The target is a DUF4258 domain-containing protein from Pseudomonadota.

Target sequence: MNDANMQRIIRELAQKSENVFFEPHAKKRMRQRNITPTQVYACLRKGVIDEPAHENIRGNWKCTLRHQHAGDLVRLTAVIEKDENGDWIAVVTVF

Starting antibody Fv, numbered sequentially along each chain: VH: EVQLVESGGGLVQPGGSLRLSCAASGFDTEDSYAHWVRQAPGKGLEWVAEFSVSRGISYYADSVKGRFTISADTSKNTAYLQMNSLRAEDTAVYYCARLVPDFSNPNTVTDKDYWGQGTLVTVSS VL: DIQMTQSPSSLSASVGDRVTITCRASQSNVGSVAWYQQKPGKAPKLLIYSDSRLQSGVPSRFSGSRSGTDFTLTISSLQPEDFATYYCQQLGSTSFTFGQGTKVEIK

Here is the predicted structure of the unmutated complex.
Amino acid sequence: MNDANMQRIIRELAQKSENVFFEPHAKKRMRQRNITPTQVYACLRKGVIDEPAHENIRGNWKCTLRHQHAGDLVRLTAVIEKDENGDWIAVVTVF
Amino acid sequence: EVQLVESGGGLVQPGGSLRLSCAASGFDTEDSYAHWVRQAPGKGLEWVAEFSVSRGISYYADSVKGRFTISADTSKNTAYLQMNSLRAEDTAVYYCARLVPDFSNPNTVTDKDYWGQGTLVTVSS
Amino acid sequence: DIQMTQSPSSLSASVGDRVTITCRASQSNVGSVAWYQQKPGKAPKLLIYSDSRLQSGVPSRFSGSRSGTDFTLTISSLQPEDFATYYCQQLGSTSFTFGQGTKVEIK
Repeated sequence: MNDANMQRIIRELAQKSENVFFEPHAKKRMRQRNITPTQVYACLRKGVIDEPAHENIRGNWKCTLRHQHAGDLVRLTAVIEKDENGDWIAVVTVF
Repeated sequence: EVQLVESGGGLVQPGGSLRLSCAASGFDTEDSYAHWVRQAPGKGLEWVAEFSVSRGISYYADSVKGRFTISADTSKNTAYLQMNSLRAEDTAVYYCARLVPDFSNPNTVTDKDYWGQGTLVTVSS
Repeated sequence: DIQMTQSPSSLSASVGDRVTITCRASQSNVGSVAWYQQKPGKAPKLLIYSDSRLQSGVPSRFSGSRSGTDFTLTISSLQPEDFATYYCQQLGSTSFTFGQGTKVEIK
């Protein structure tokens, strides 16, 4: 999978909040950094690849996205998870 | 620092039950995957089960499906393998493995795998 | 579950030799492959994941590759500490099967 396809898939999935799962660590980092879910969804829907897409040790496709508006930068790591029911986004952390 | 300690192995008769534990320390277990991998004496590795701690989703090898149940208790940093209806072919050293995101780098997430030293399960009359 | 057929089952080699180990998947829809090293009495150690990505702390003499359903682990110049058993593992979405293993012995 290349970066363009990874970004397209993330943007498609992120249109529905039911396709986005916040990992426990990501929730902790959002509280620590005062990053809102709205900012995370904006990054998923409008962001650009910052760390190139590659598979993690578990075999799932992972990338880092960034999104900037009005001087605020949000960076997050997203993984595309797959099961028998379809694909979803796991937000692993925010930076 | 990071430690995985398996326990609960032993001798059991065919048809019996055992519960294996994998106690973890030195990392945040709620973002990890737990795996059980077994190795019969003198044989190769066989994947048994996976559990996603954060999502509560489990998968099993065909050879154990319906007999084994993997779970975790994050308050104790421990994963479990409940083994029922044990058979002689289940005799093996059972390893716990954890696949863990490493959040220590402020610019990226890397992944680590950790393994215990194994616990022996013997199923014999 | 996808079967992973590993070959050879054993091999003898000398220090400095180039060693190649192969795994073949039973189905074309196989996921990515990881490679492990195991020494007697010890737990396995991850060397390669995602077919060709080197795990942190693993020497660069180890490399992995994929051609269709054929997966290869190569040790470019065998060292004394590399005498061990090696396993491939396929990482599908719902199953994670190992090959039978390859024992690398001193010649």

All structures and binding outcomes here were computed, and none was measured.

## Trial 1: VH F103Y and V109T

Both mutations lay in CDR-H3. VH F103 packed against target H25, V92 and T93, while VH V109 lay against T77, T93 and F95 and made a backbone hydrogen bond to K62. The pair strengthened predicted binding and became the template. The tyrosine kept the phenylalanine's partners, and the threonine held only the backbone bond. Elsewhere, VH P101 reached target V92 and VL S32 bonded to E55, so a small resettling of the interface may have helped.

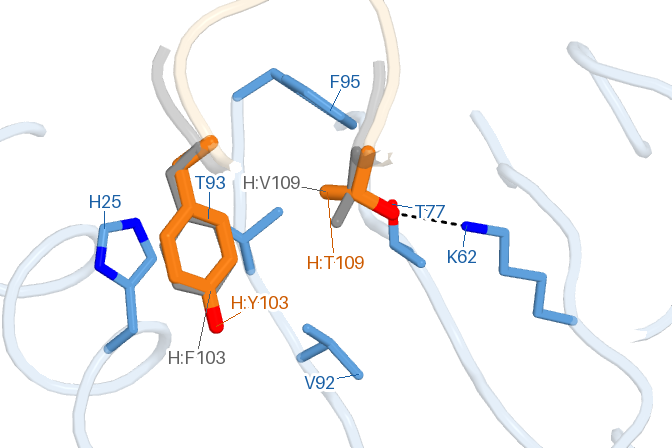
VH V109T and F103Y near target H25, K62, V92 and F95, with old side chains gray, new ones orange and target residues blue. Each close-up shows one of several predicted models, with close polar atoms joined by dashes; the text goes by what most predictions agree on, which may be fewer bonds.

## Trial 2: VL S50K

VL S50, in CDR-L2, hydrogen-bonded to target E55. When lysine was introduced into the template, predicted binding declined steeply, and no reliable pose emerged. A lysine might have paired with that glutamate, but the site probably had room only for a short side chain.

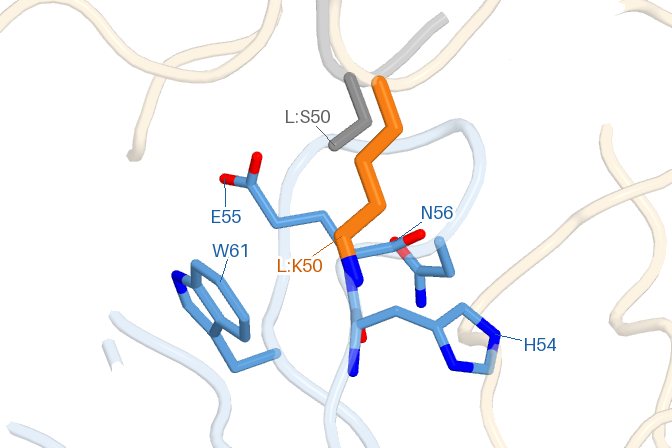
VL S50K laid onto the earlier pose, beside target H54, E55, N56 and W61.

## Trial 3: VH D31G and S52R

VH D31, in CDR-H1, bonded to the backbone of target H25 but sat near the like charge of E23. VH S52, in CDR-H2, had no stable partner. Introducing both mutations raised predicted binding, and they were kept. The glycine made no lasting contact, while the arginine formed a salt bridge with target E81 and bonded to the K82 backbone, despite lying near R58. Either the relief of repulsion or the new bonds could have been responsible.

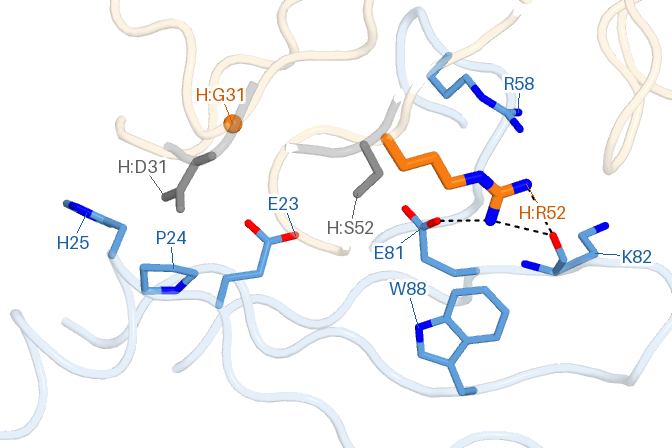
VH S52R and D31G with target E23, H25, R58, E81 and K82.

## Trial 4: VH P106T and D111N

In CDR-H3, VH P106 rested on target T64 and F95, and VH D111 packed against I57 and bonded to its backbone. The modelled pair impaired binding severely and was dropped. The threonine only grazed target E51 and K62, and the asparagine kept the packing without the bond. The loop may have needed proline's rigidity, the aspartate's charge, or both.

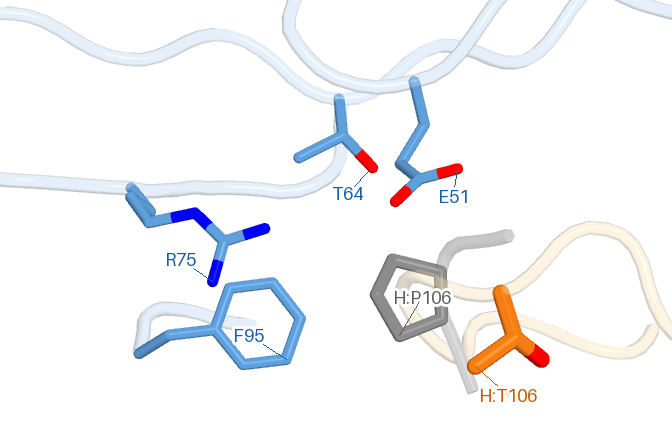
VH P106T among target E51, T64, R75 and F95.

## Trial 5: VH H35L and VL L91F

VH H35 brushed target R58, and VL L91, in CDR-L3, packed against R58 and G59. The combination was predicted to reduce affinity and was not kept. The new leucine had no steady partner, the phenylalanine retained only R58, and neighbouring VL G92 lost its backbone bond to that arginine. The larger ring may have crowded the target loop, though it was not tested alone.

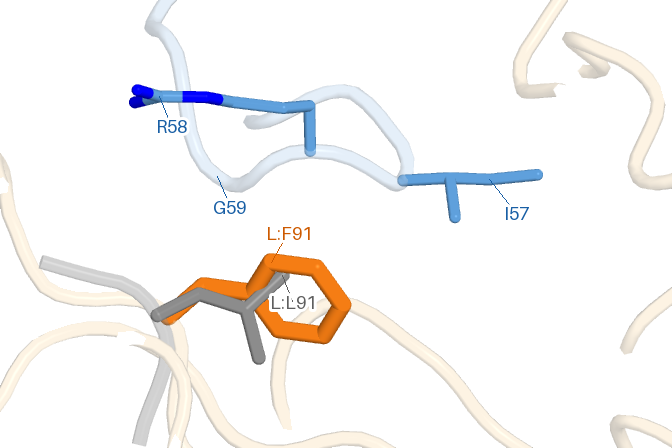
VL L91F beside target I57, R58 and G59.

## Trial 6: VH E30D

VH E30, in CDR-H1, lay against target P24. Shortening it to aspartate left predicted binding about where it was, and the template stayed. The aspartate kept both the charge and the P24 contact, while small gains and losses elsewhere seemed to cancel.

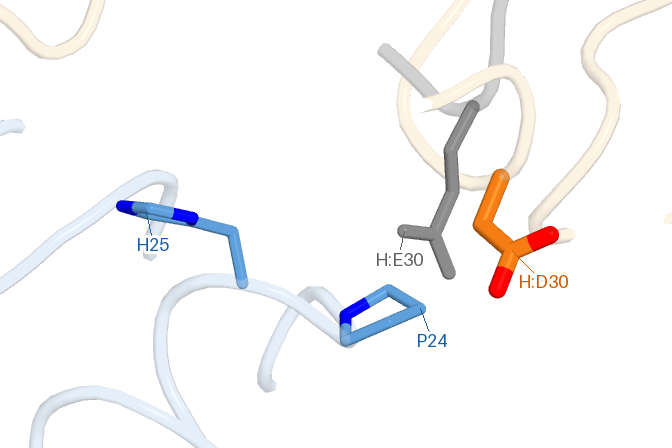
VH E30D next to target P24 and H25.

## Trial 7: VL S32N and S93E

VL S32, in CDR-L1, skimmed target E55 and G59. VL S93, in CDR-L3, packed against K82 and bonded through its backbone to R58. With both mutations in the template, predicted binding fell sharply, and they were discarded. The asparagine bonded to target E55, but the glutamate lost the R58 bond and formed no salt bridge with K82. An acid may also have been unwelcome near target D83.

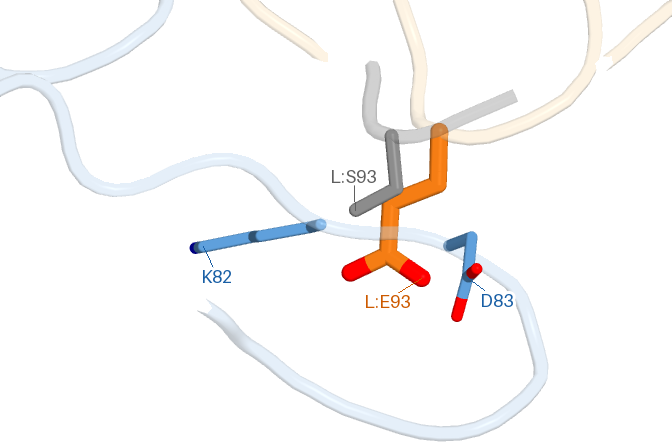
VL S93E with target K82 and D83.

## Trial 8: VH S54T and VL Y49E

VH S54, in CDR-H2, touched and hydrogen-bonded to target E23, while framework residue VL Y49 covered N56 and I57. Introducing the pair greatly lowered predicted binding and left no trustworthy pose, so the template stood. Replacing an aromatic ring with a charge against an isoleucine seemed the likelier cause, but the threonine's added methyl could not be excluded.

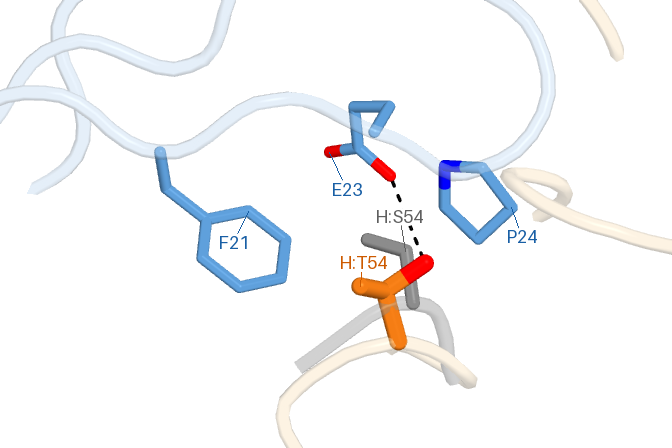
VH S54T near target F21, E23 and P24.

## Trial 9: VL F96L

VL F96, in CDR-L3, packed against target R58. In the model, leucine appeared to enhance binding, and this design became the template. The R58 contact survived and VH Y33 gained a hydrogen bond to target N60, though that bond had also appeared in several unsuccessful variants. The smaller side chain perhaps gave the arginine more room.

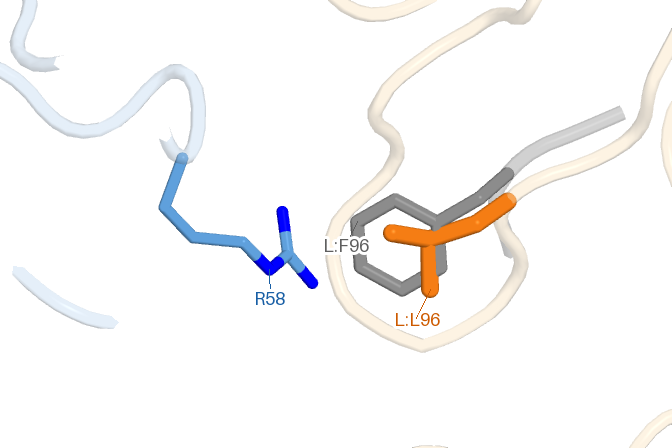
VL F96L against target R58.

## Trial 10: VH D113G

VH D113, near the end of CDR-H3, had only a glancing contact with target I57. Glycine was computed to be roughly neutral for affinity and was not adopted. It stayed just as peripheral, suggesting that the carboxylate had contributed little.

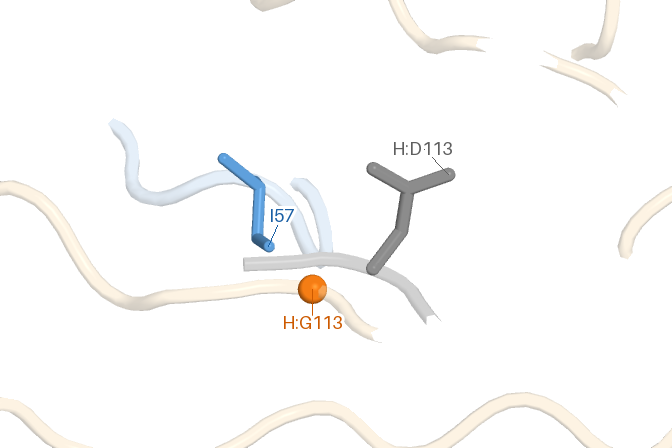
VH D113G near target I57.

## Trial 11: VH Y103F

VH Y103 was now packed against target V92. Restoring phenylalanine left predicted binding much as it was, and the template kept tyrosine. The ring still met V92, so the hydroxyl looked dispensable. That hinted that VH V109T had mattered more in the first trial, although the background had since changed.

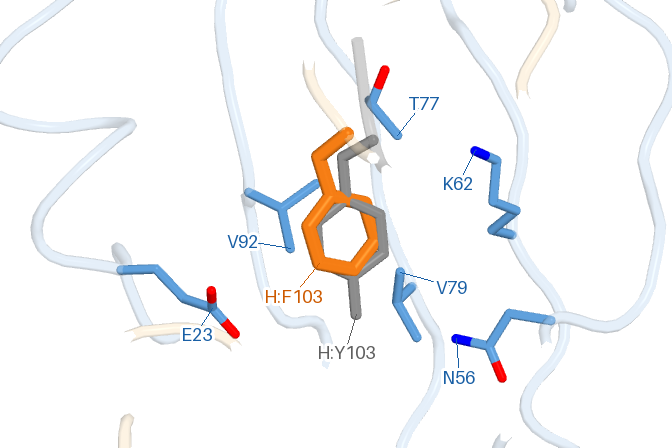
VH Y103F with target E23, N56, K62, T77, V79 and V92.

## Trial 12: VH R52Q

VH R52 paired with target E81 and bonded to the K82 backbone, close to the positive charge of R58. When glutamine took its place, predicted binding held steady, and arginine was retained. The glutamine made only faint contacts with target R58, E81 and W88, but VH R55 gained a salt bridge with E23. This, with the reduced repulsion, may have offset the loss. The E81 salt bridge thus looked optional, pointing tentatively to VH D31G as the useful part of the third trial.

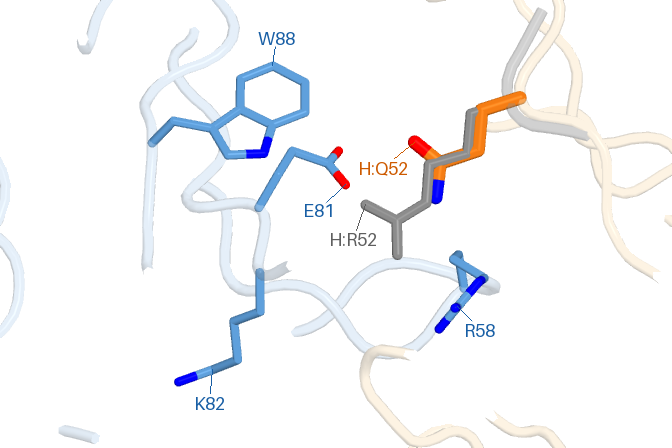
VH R52Q among target R58, E81, K82 and W88.

## Trial 13: VH K112V

VH K112, in CDR-H3, lay at the fringe of target I57. Introducing valine left predicted binding essentially intact, and the template was unchanged. The valine made no closer approach, so its hydrophobic surface apparently went unused.

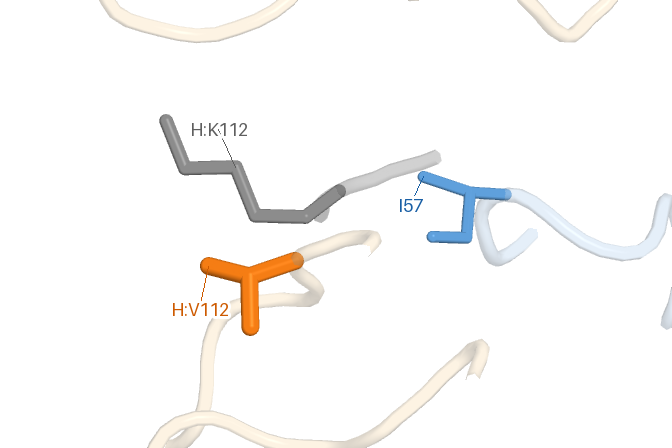
VH K112V near target I57.

## Trial 14: VH H35I

VH H35 made slight contact with target R58. Modelled as isoleucine, it appeared to leave binding unaffected, and the mutation was set aside. The contact disappeared, as it had with leucine. Tolerance of that loss made VL L91F the stronger suspect in the fifth trial.

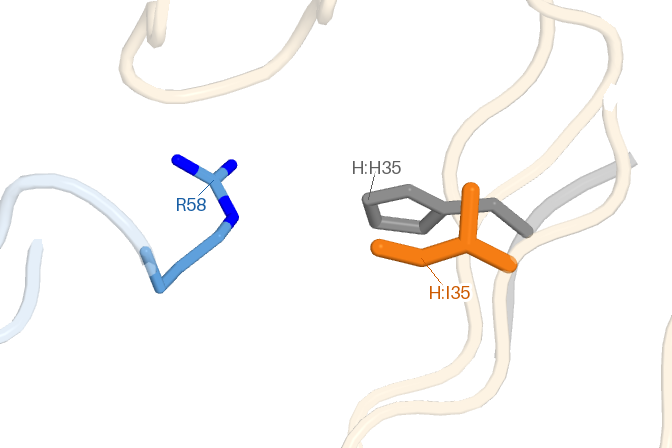
VH H35I near target R58.

## Trial 15: VH E30D

VH E30 now only grazed target P24, in a template that had acquired VL F96L since this mutation was last tried. This time aspartate was predicted to enhance affinity, and it was carried forward. Its own contact remained marginal, but VH S32 bonded to target E23 as VH S54 let go, and VH Y33 bonded to N56 and packed against E81. Given the earlier neutral result, any benefit was probably indirect and dependent on the background.

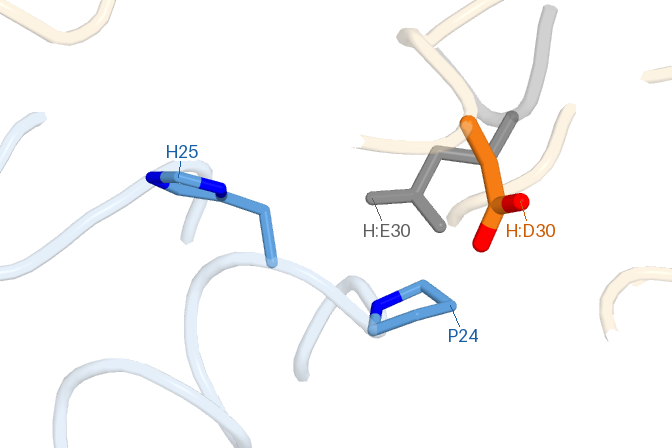
VH E30D beside target P24 and H25.

## Trial 16: VH Y103R

VH Y103 lay across target H25, V92 and T93. Arginine left predicted binding about the same and did not enter the template. It kept H25 and V92, presumably using its long aliphatic stem. The position seemed to accept a large side chain whether or not it was aromatic.

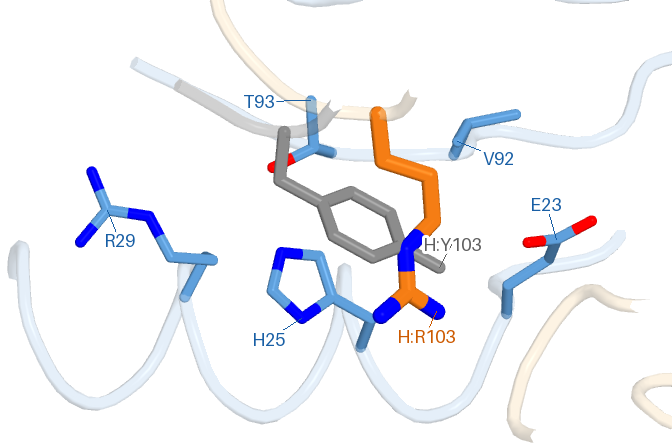
VH Y103R with target E23, H25, R29, V92 and T93.

## Trial 17: VH Y59E and VL S32Q

VH Y59, in CDR-H2, packed against and hydrogen-bonded to target D83, while VL S32 bonded to E55. When both mutations were introduced, predicted binding declined markedly, and the template was retained. The glutamate lost D83, plausibly through charge repulsion, whereas the glutamine kept the E55 bond and added packing on E55 and G59. The glutamate looked more suspect, but both pairs that enlarged VL S32 had fared badly.

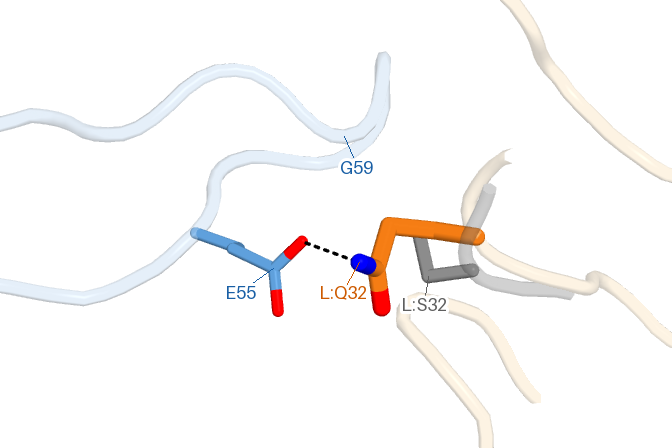
VL S32Q beside target E55 and G59.

## What the predictions favor

The best design came from trial 15 and carried VH E30D, D31G, S52R, F103Y and V109T with VL F96L. It had a confidently modelled interface and was predicted to bind far better than the starting Fv.

Final sequence: VH: EVQLVESGGGLVQPGGSLRLSCAASGFDTDGSYAHWVRQAPGKGLEWVAEFRVSRGISYYADSVKGRFTISADTSKNTAYLQMNSLRAEDTAVYYCARLVPDYSNPNTTTDKDYWGQGTLVTVSS VL: DIQMTQSPSSLSASVGDRVTITCRASQSNVGSVAWYQQKPGKAPKLLIYSDSRLQSGVPSRFSGSRSGTDFTLTISSLQPEDFATYYCQQLGSTSLTFGQGTKVEIK

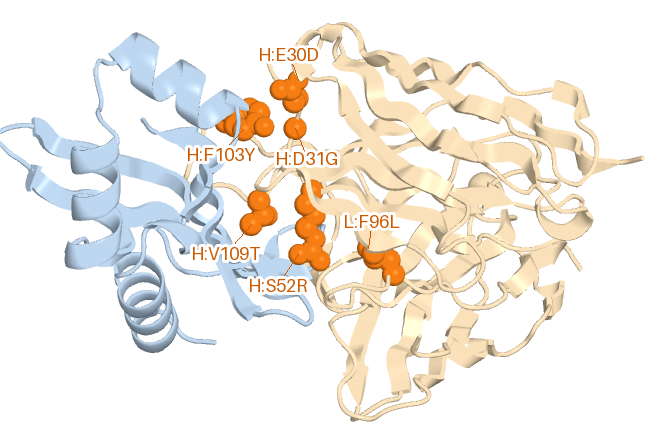
The final complex, with the target pale blue, the binder pale orange and side chains that differ from the start as orange spheres.

The predictions favor a close fit around target E55 to G59. Target I57 was covered by VH L99 and D111 and VL L46 and Y49, while R58 paired with VH E50 and sat among leucines at VH 99, VL 91 and VL 96. Small serines at VL 32 and 50 suited target E55. On the neighbouring surface, the models favor a large side chain at VH 103 over target V92, proline at VH 106 against F95, and tyrosines at VH 33 and 59 bonding to E81 and D83. Glycine at VH 31 avoided an acid beside target E23, while VH 35, 52, 112 and 113 tolerated the single substitutions tried.

The clearest thing to avoid is lysine at VL 50. On the weaker evidence of paired mutations, the predictions also disfavor acids at VL 49, VL 93 and VH 59, added bulk at VL 32 and 91, and disturbing VH P106 and D111.